Nanobody substitutions against an MPN domain-containing protein

The target is an MPN domain-containing protein from Acidobacteriota.

Target sequence: MAADRRLIITGDVEHAIRAHGQETYPHECCGALVGKGDIVTTVVALPNTTEEGPRRRFLVRPSDYRQAERRATEMGGELLGFYHSHPDHPSRPSQYDLDHAWPTFAYIIVSVMNGAAADMTVWYLKNDRSSFEEGSLDHGENSHSDSAQTVHRQAGRG

Starting nanobody, numbered sequentially and not by an antibody scheme: QVQLVESGGGLVQAGGSLRLSCAASGFAFSVFSMAWFRRAPGKEREFVAAIFPGYGSTFYTDSVKGRFTISRDHAKNTVSLQMNSLRPEDTAVYYCAALSMTVTDDEPEMYDYWGQGTRVTVSA

In silico complex, binder last:
Amino acid sequence: MAADRRLIITGDVEHAIRAHGQETYPHECCGALVGKGDIVTTVVALPNTTEEGPRRRFLVRPSDYRQAERRATEMGGELLGFYHSHPDHPSRPSQYDLDHAWPTFAYIIVSVMNGAAADMTVWYLKNDRSSFEEGSLDHGENSHSDSAQTVHRQAGRG
Amino acid sequence: QVQLVESGGGLVQAGGSLRLSCAASGFAFSVFSMAWFRRAPGKEREFVAAIFPGYGSTFYTDSVKGRFTISRDHAKNTVSLQMNSLRPEDTAVYYCAALSMTVTDDEPEMYDYWGQGTRVTVSA
Repeated sequence: MAADRRLIITGDVEHAIRAHGQETYPHECCGALVGKGDIVTTVVALPNTTEEGPRRRFLVRPSDYRQAERRATEMGGELLGFYHSHPDHPSRPSQYDLDHAWPTFAYIIVSVMNGAAADMTVWYLKNDRSSFEEGSLDHGENSHSDSAQTVHRQAGRG
Repeated sequence: QVQLVESGGGLVQAGGSLRLSCAASGFAFSVFSMAWFRRAPGKEREFVAAIFPGYGSTFYTDSVKGRFTISRDHAKNTVSLQMNSLRPEDTAVYYCAALSMTVTDDEPEMYDYWGQGTRVTVSA
């Protein structure tokens, strides 16, 4: 049930996504969402080489997807989806976003208006792939503004 | 492209202080975790300190906790290491490193970018 789909982000994740979008303005930023279940605890910045000029489109290449999955595994988590920014546009998916969506993933969009991060929303591709359906983006139940995550202290990777 | 440049190393007497700086350029600084590593002569790189890109939570190896402070300045795209109460065993080349994830790690192989290092010598 798409209207009931929920994604939880930690305070550190929300702050990082907003800061990333502001830092790359007027270009789109992008990254991967890593965590477990419906909780995102980490982001991985992705290169956005198709983002030349002020309003370029978000594209996750197969190599970027494979890299994001490897990094998620290294952290003991899973790839939950992706985020990108919309400089000077609403936090709603474009037709280009729909045409290039990967099934089963969450898509966070952050609007960055005149250099300032604004609305942040989450979207899921409908089962028939006809359009995105807006999900619920929460940060209340497991969000920790002072929580820091380290991957390993003594065990190395993996 | 992506560059990390360390500065502030030098010779100091035991008990003294130094402040290292790392200038970062060529990437989205706000989503990169930053760390300091060091290599003493004849040894492997070891983790010193890290700072998260979000709210700036910090981590330290036990031997420097309470003596070293990592900090960052987003406006200047720099990361600093304030080193107080220096000991001869702190003698090493200090490296700045960056990781394109909102996590930190004490394993050097996890880090994507490295500076050339700055030498710190602490005399007895």

All structures and changes in binding described here are computational predictions, and none has been checked by measurement.

Mutant: V31N; predicted classification: strongly affinity-reducing. In the starting design, V31 of the binder's CDR1 rests against A16 and H20 on a target helix. The mutant cannot be placed on the target reliably, so its contacts are unknown. Asparagine is close to valine in size, which suggests that the trouble is a polar amide where the helix favors a nonpolar group. The start remains the working design.

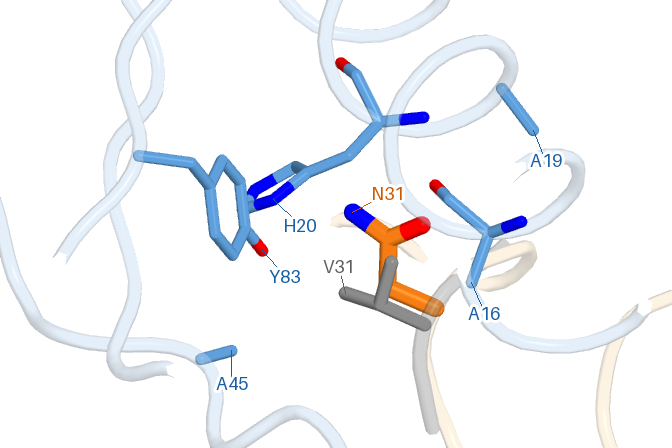
V31N laid onto the earlier design's pose, with the old side chain in gray, the new one in orange, and target A16, A19, H20, A45 and Y83 in blue. Throughout, dashed lines are the polar contacts of just the one model drawn; some don't hold up in repeat predictions, and the text doesn't count them.

Following F29L, the target is predicted to be bound less well than by the working design. F29, also in CDR1, hydrogen-bonds to target E23 through its backbone. Leucine could in principle do the same, so that contact does not explain the loss, and the mutant's binding geometry is uncertain. The aromatic ring may help hold the loop in shape. F29 stays.

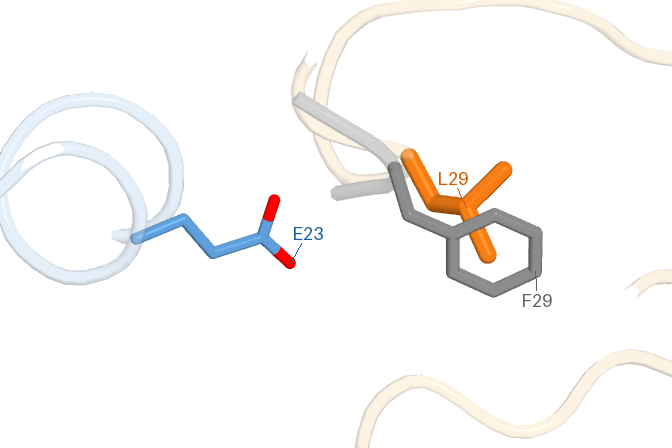
F29L, shown with target E23.

The S100R/M110F change seems, by prediction, to hurt badly. Both positions lie in CDR3, where S100 makes a backbone-to-backbone hydrogen bond with target A45 and M110 only grazes target R71 and E74. No dependable complex emerges for the mutant. A long arginine could crowd the close approach to the target strand, but the effects of the two substitutions cannot be separated. Neither is kept.

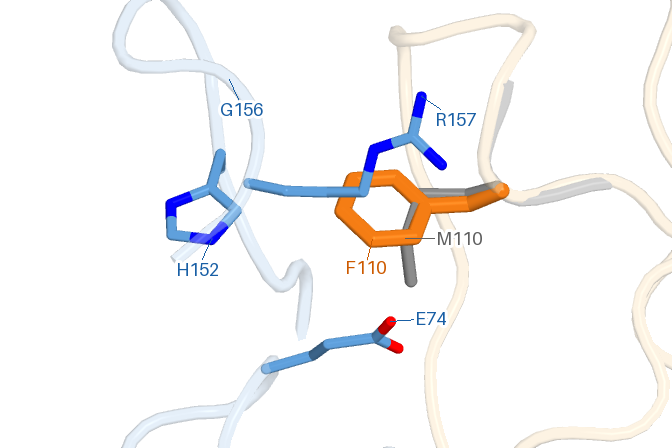
M110F laid onto the earlier design's pose, with target E74, H152, G156 and R157.

With S57I, the binder is expected to bind much less tightly. S57 in CDR2 makes only glancing contact with D146 and S147 in a target loop, and the mutant has no trustworthy placement. A bulky, nonpolar isoleucine is probably a poor neighbor for these polar residues, which a small hydroxyl can approach easily. Serine is retained.

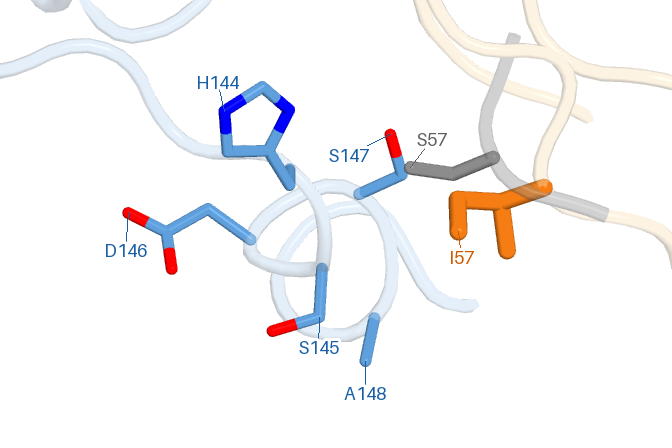
S57I beside target H144, S145, D146, S147 and A148.

All told, the T102P mutant is predicted to bind the target far more weakly. T102 in CDR3 lies against target V43 and hydrogen-bonds to that residue's backbone through both its own backbone and its hydroxyl. Proline has neither an amide hydrogen nor a hydroxyl, and its ring restricts the chain. It probably disrupts this strand-like pairing, although the modelled complex is too uncertain to show it. T102 stays.

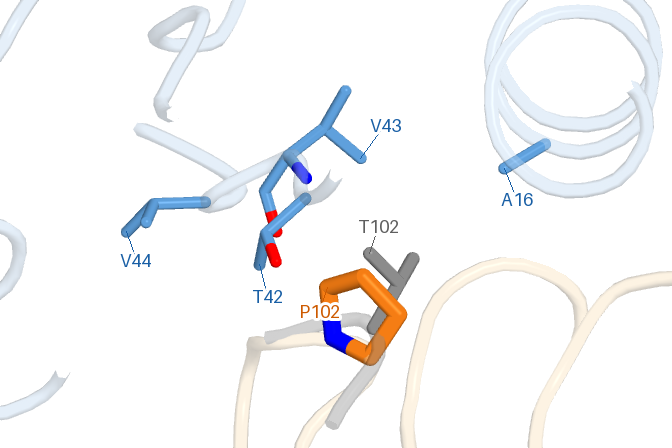
T102P laid onto the earlier design's pose, with target A16, T42, V43 and V44.

Mutant: D105L; predicted classification: strongly affinity-reducing. D105 in CDR3 just brushes target V151 and H152, and the leucine mutant settles into no clear binding mode. Such faint contacts do not account for so large a loss. One possibility is that a large hydrophobic side chain here favors a different loop shape. The working design is unchanged.

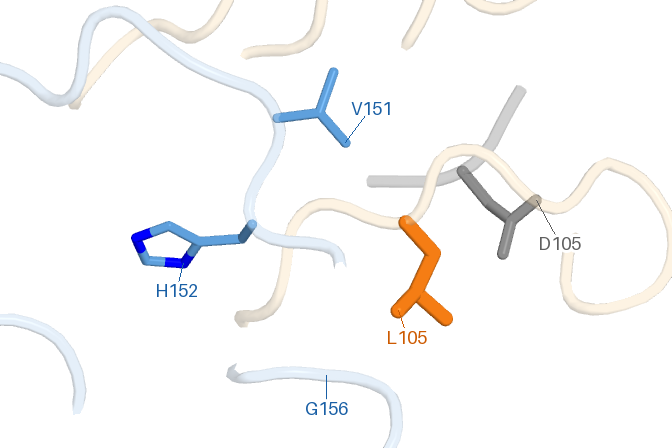
D105L near target V151, H152 and G156.

Following S100I, the target is expected to be bound far less well than by the working design. The hydrogen bond between binder S100 and target A45 brings the two main chains close together, which likely leaves little room for a branched isoleucine. The mutant's position on the target is unresolved, so crowding remains an inference. The substitution is dropped.

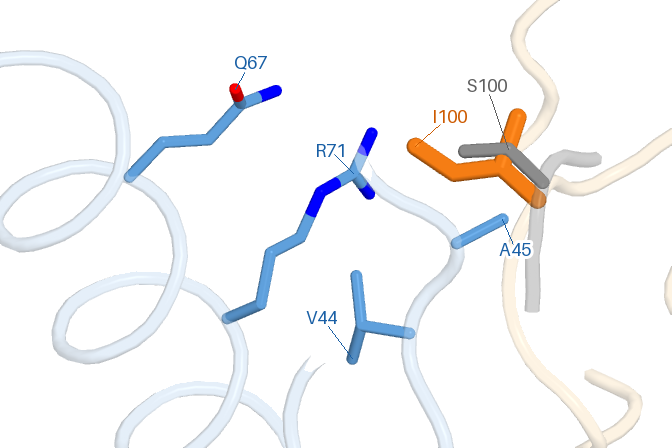
S100I among target V44, A45, Q67 and R71.

The D105S change seems to help predicted binding. Where the binder's aspartate lightly touches target V151 and H152, serine has no persistent target contact in this model. Elsewhere, binder M110 now leans on target E74. The benefit may be indirect, with a small polar residue letting CDR3 settle better than aspartate or leucine does. D105S enters the working design.

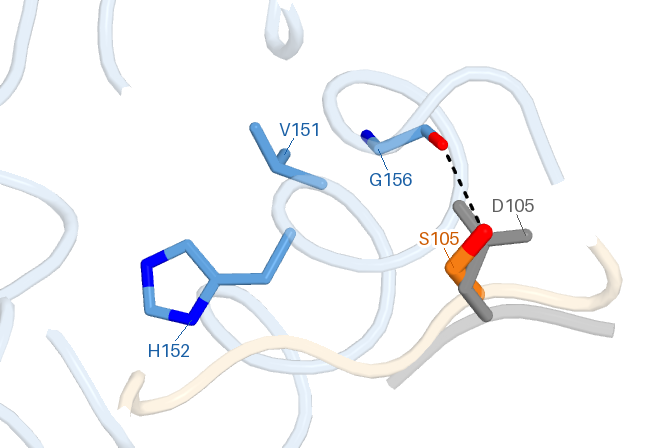
D105S near target V151, H152 and G156.

With S100G, the binder is expected to bind more tightly. Glycine preserves the main-chain hydrogen bond to target A45. In the binder's CDR2, F52 and Y55 gain contact with target D146, and the Y55 backbone hydrogen-bonds to it, while binder M110 loses its contact with target E74. Removing the side chain may let the nanobody seat more comfortably, which fits the poor result with isoleucine. The working design now carries S100G/D105S.

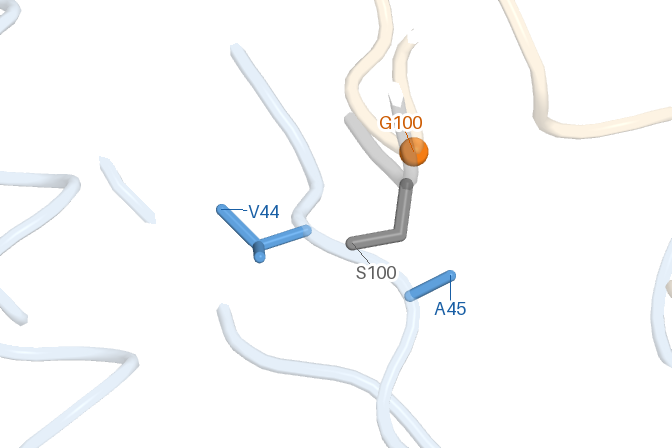
S100G beside target V44 and A45.

All told, the F32W/F52L mutant is predicted to bind the target about as well as the working design. In CDR1, tryptophan at 32 rests on target A45, as phenylalanine does. In CDR2, F52 lies against target D146, A148 and Q149, whereas the smaller leucine scarcely reaches Q149. Binder Y55 also loses its contacts with target S145 and D146, and binder E107 gains one with target Q154. The substitutions may offset each other, or each may matter little. Neither is carried forward.

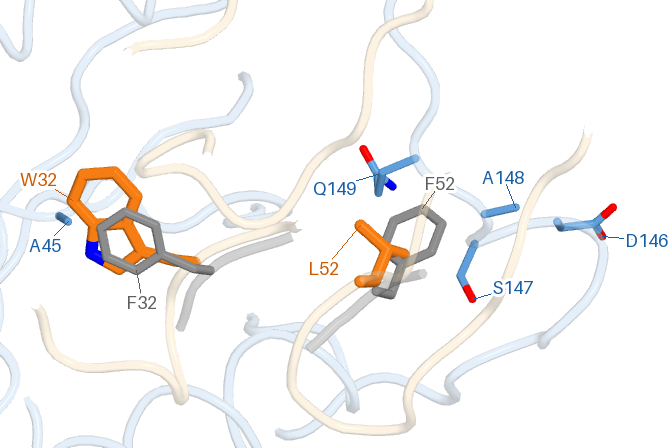
F32W and F52L, with target A45, D146, S147, A148 and Q149.

Mutant: S105T; predicted classification: affinity-reducing. In the model of the current working design, binder S105 sits against target V151 and hydrogen-bonds to its backbone. Threonine only skims target V151 and H152. Binder F52 and Y55 also lose hold of target D146, although F52 picks up target D12. Since the hydroxyl is still present, the extra methyl group probably prevents it from taking the same position. Serine, the smallest residue tried here, stays.

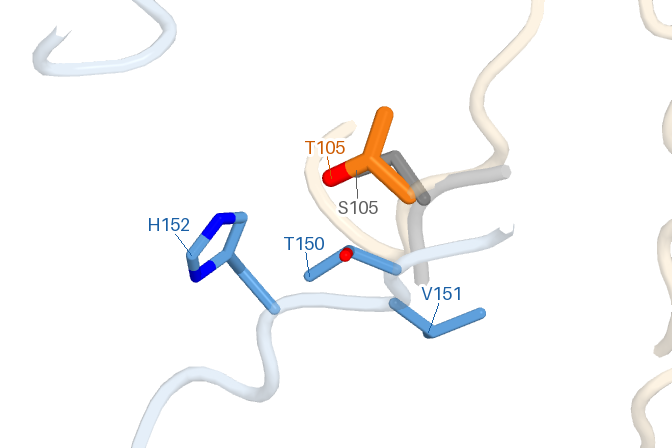
S105T beside target T150, V151 and H152.

Following S30M/T104I, the target is predicted to be bound less well than by the working design. In CDR1, methionine at 30 touches target A19 and E23 and keeps its backbone bond to E23, but gives up serine's side-chain hydrogen bonds to E23 and the A19 backbone. In CDR3, isoleucine at 104 keeps the backbone pairing with target Q149 and V151 but loses the hydrogen bond to target T150. Each substitution removes a bonded hydroxyl, so either or both may be responsible. Both are dropped.

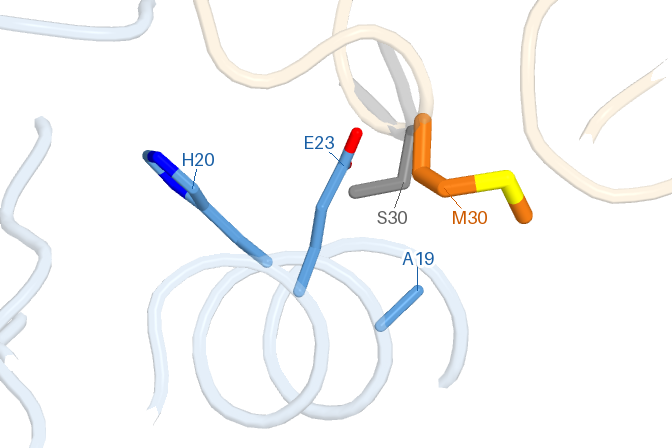
S30M beside target A19, H20 and E23.

The G54T/E109D change seems, by prediction, to help. G54 in CDR2 hardly reaches target H15 and D146. Threonine fits against target D12, H15 and A16, and hydrogen-bonds to H15 through its backbone and to D146 through its hydroxyl, linking the target's helix and loop. In CDR3, E109 lies against target R153 and forms a salt bridge with it, while the shorter aspartate makes no lasting contact. The contacts point toward threonine as the source of the gain, but neither substitution is tested alone. Both join the working design.

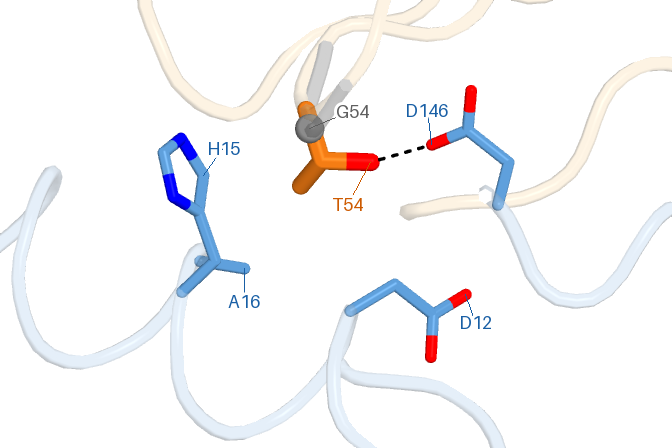
G54T among target D12, H15, A16 and D146.

With A28R, the binder is expected to bind much less tightly. A28 in CDR1 is only marginally in contact with target H20 and E23. Arginine lies against E23, but no salt bridge appears despite the opposite charges. Binder V31 gains contact with target A45, and binder T54 loses its backbone bond to target H15. The larger residue may shift the binder along the helix, though these changes do not fully explain the size of the loss. A28 stays.

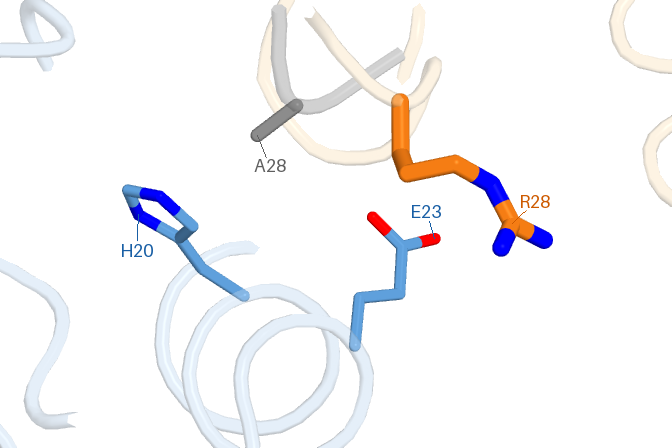
A28R beside target H20 and E23.

All told, the T104W mutant is predicted to bind the target far more weakly. Binder T104 pairs its backbone with target Q149 and V151 and hydrogen-bonds to target T150. Tryptophan exchanges all of this for contact with target H152. In CDR2, F52 and T54 also lose their contacts with target D146, and T54 its backbone bond to target H15. The indole is probably too large for a backbone pairing that even isoleucine preserves. T104 is retained.

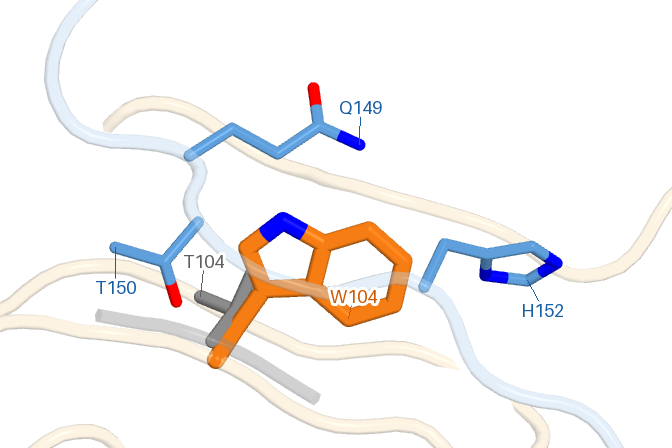
T104W with target Q149, T150 and H152.

Mutant: M110K; predicted classification: affinity-reducing. In the current working design, binder M110 nestles against target E74 and V151, and its backbone hydrogen-bonds to target R71. Lysine keeps only the backbone bond and forms no salt bridge with E74. Binder F52 loses contact with target A148, and binder T54 and Y55 lose their backbone bonds to target H15 and D146, respectively. A charged tip seems a poor replacement for methionine's nonpolar packing. M110 stays.

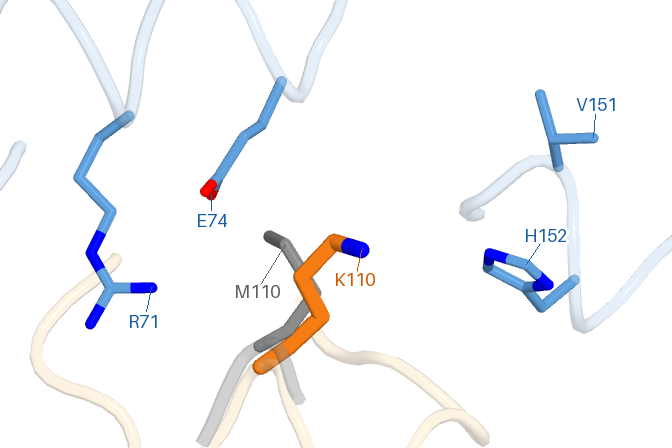
M110K among target R71, E74, V151 and H152.

Following M110E, the target is expected to be bound less well than by the working design. Glutamate keeps the backbone bond to target R71 and adds salt bridges with target R71 and R153. However, it lacks methionine's packing and sits close to the like charge of target E74, and binder V103 loses contact with target M75. With both charges faring worse, this site appears to favor neutral packing over added ion pairs. The substitution is dropped.

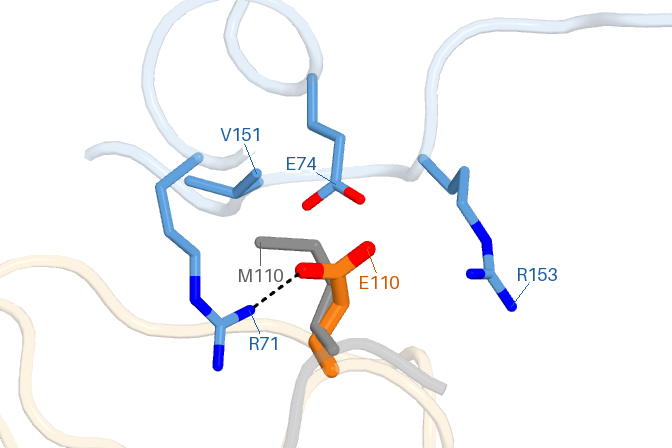
M110E among target R71, E74, V151 and R153.

The best design overall carries G54T/S100G/D105S/E109D. It is predicted to bind far better than the start, and its interface is modelled with confidence.

Final sequence: QVQLVESGGGLVQAGGSLRLSCAASGFAFSVFSMAWFRRAPGKEREFVAAIFPTYGSTFYTDSVKGRFTISRDHAKNTVSLQMNSLRPEDTAVYYCAALGMTVTSDEPDMYDYWGQGTRVTVSA

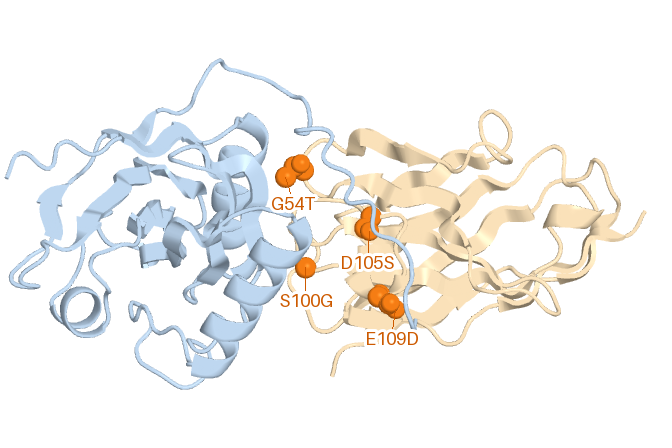
The whole final complex, with the target in pale blue, the binder in pale orange, and the side chains that differ from the start as orange spheres.

The predictions favor a binder whose CDR3 pairs backbone to backbone with two stretches of the target. Binder G100 and T102 follow the target strand at A45 and V43, while binder T104 follows the target loop at Q149 and V151. These segments do best with glycine at 100, threonine at 102 and 104, and serine at 105. Around them, binder M101 and V103 supply nonpolar contact with target T42 and M75, the uncharged M110 lies against target E74 and V151, and binder D112 forms a salt bridge with target R71. The roles of M101, V103 and D112 rest on the modelled structure alone.

Along the target helix, the predictions favor keeping A28, F29, S30 and V31 in CDR1, with hydrogen bonds to target E23 and a compact nonpolar side chain against target A16 and H20. In CDR2, the favored design surrounds target D146 with aromatic residues at 52 and 55 and small hydroxyl residues at 54 and 57, although T54 is tested only alongside E109D, and leucine at 52 is tolerated alongside F32W.

The changes to avoid, by these predictions, are proline at binder position 102, added bulk at 100, 104 or 105, a polar amide at 31, and hydrophobic replacements for hydrogen-bonding serines and threonines. Charged residues at 28 or 110 are also disfavored, even with an oppositely charged target residue close by.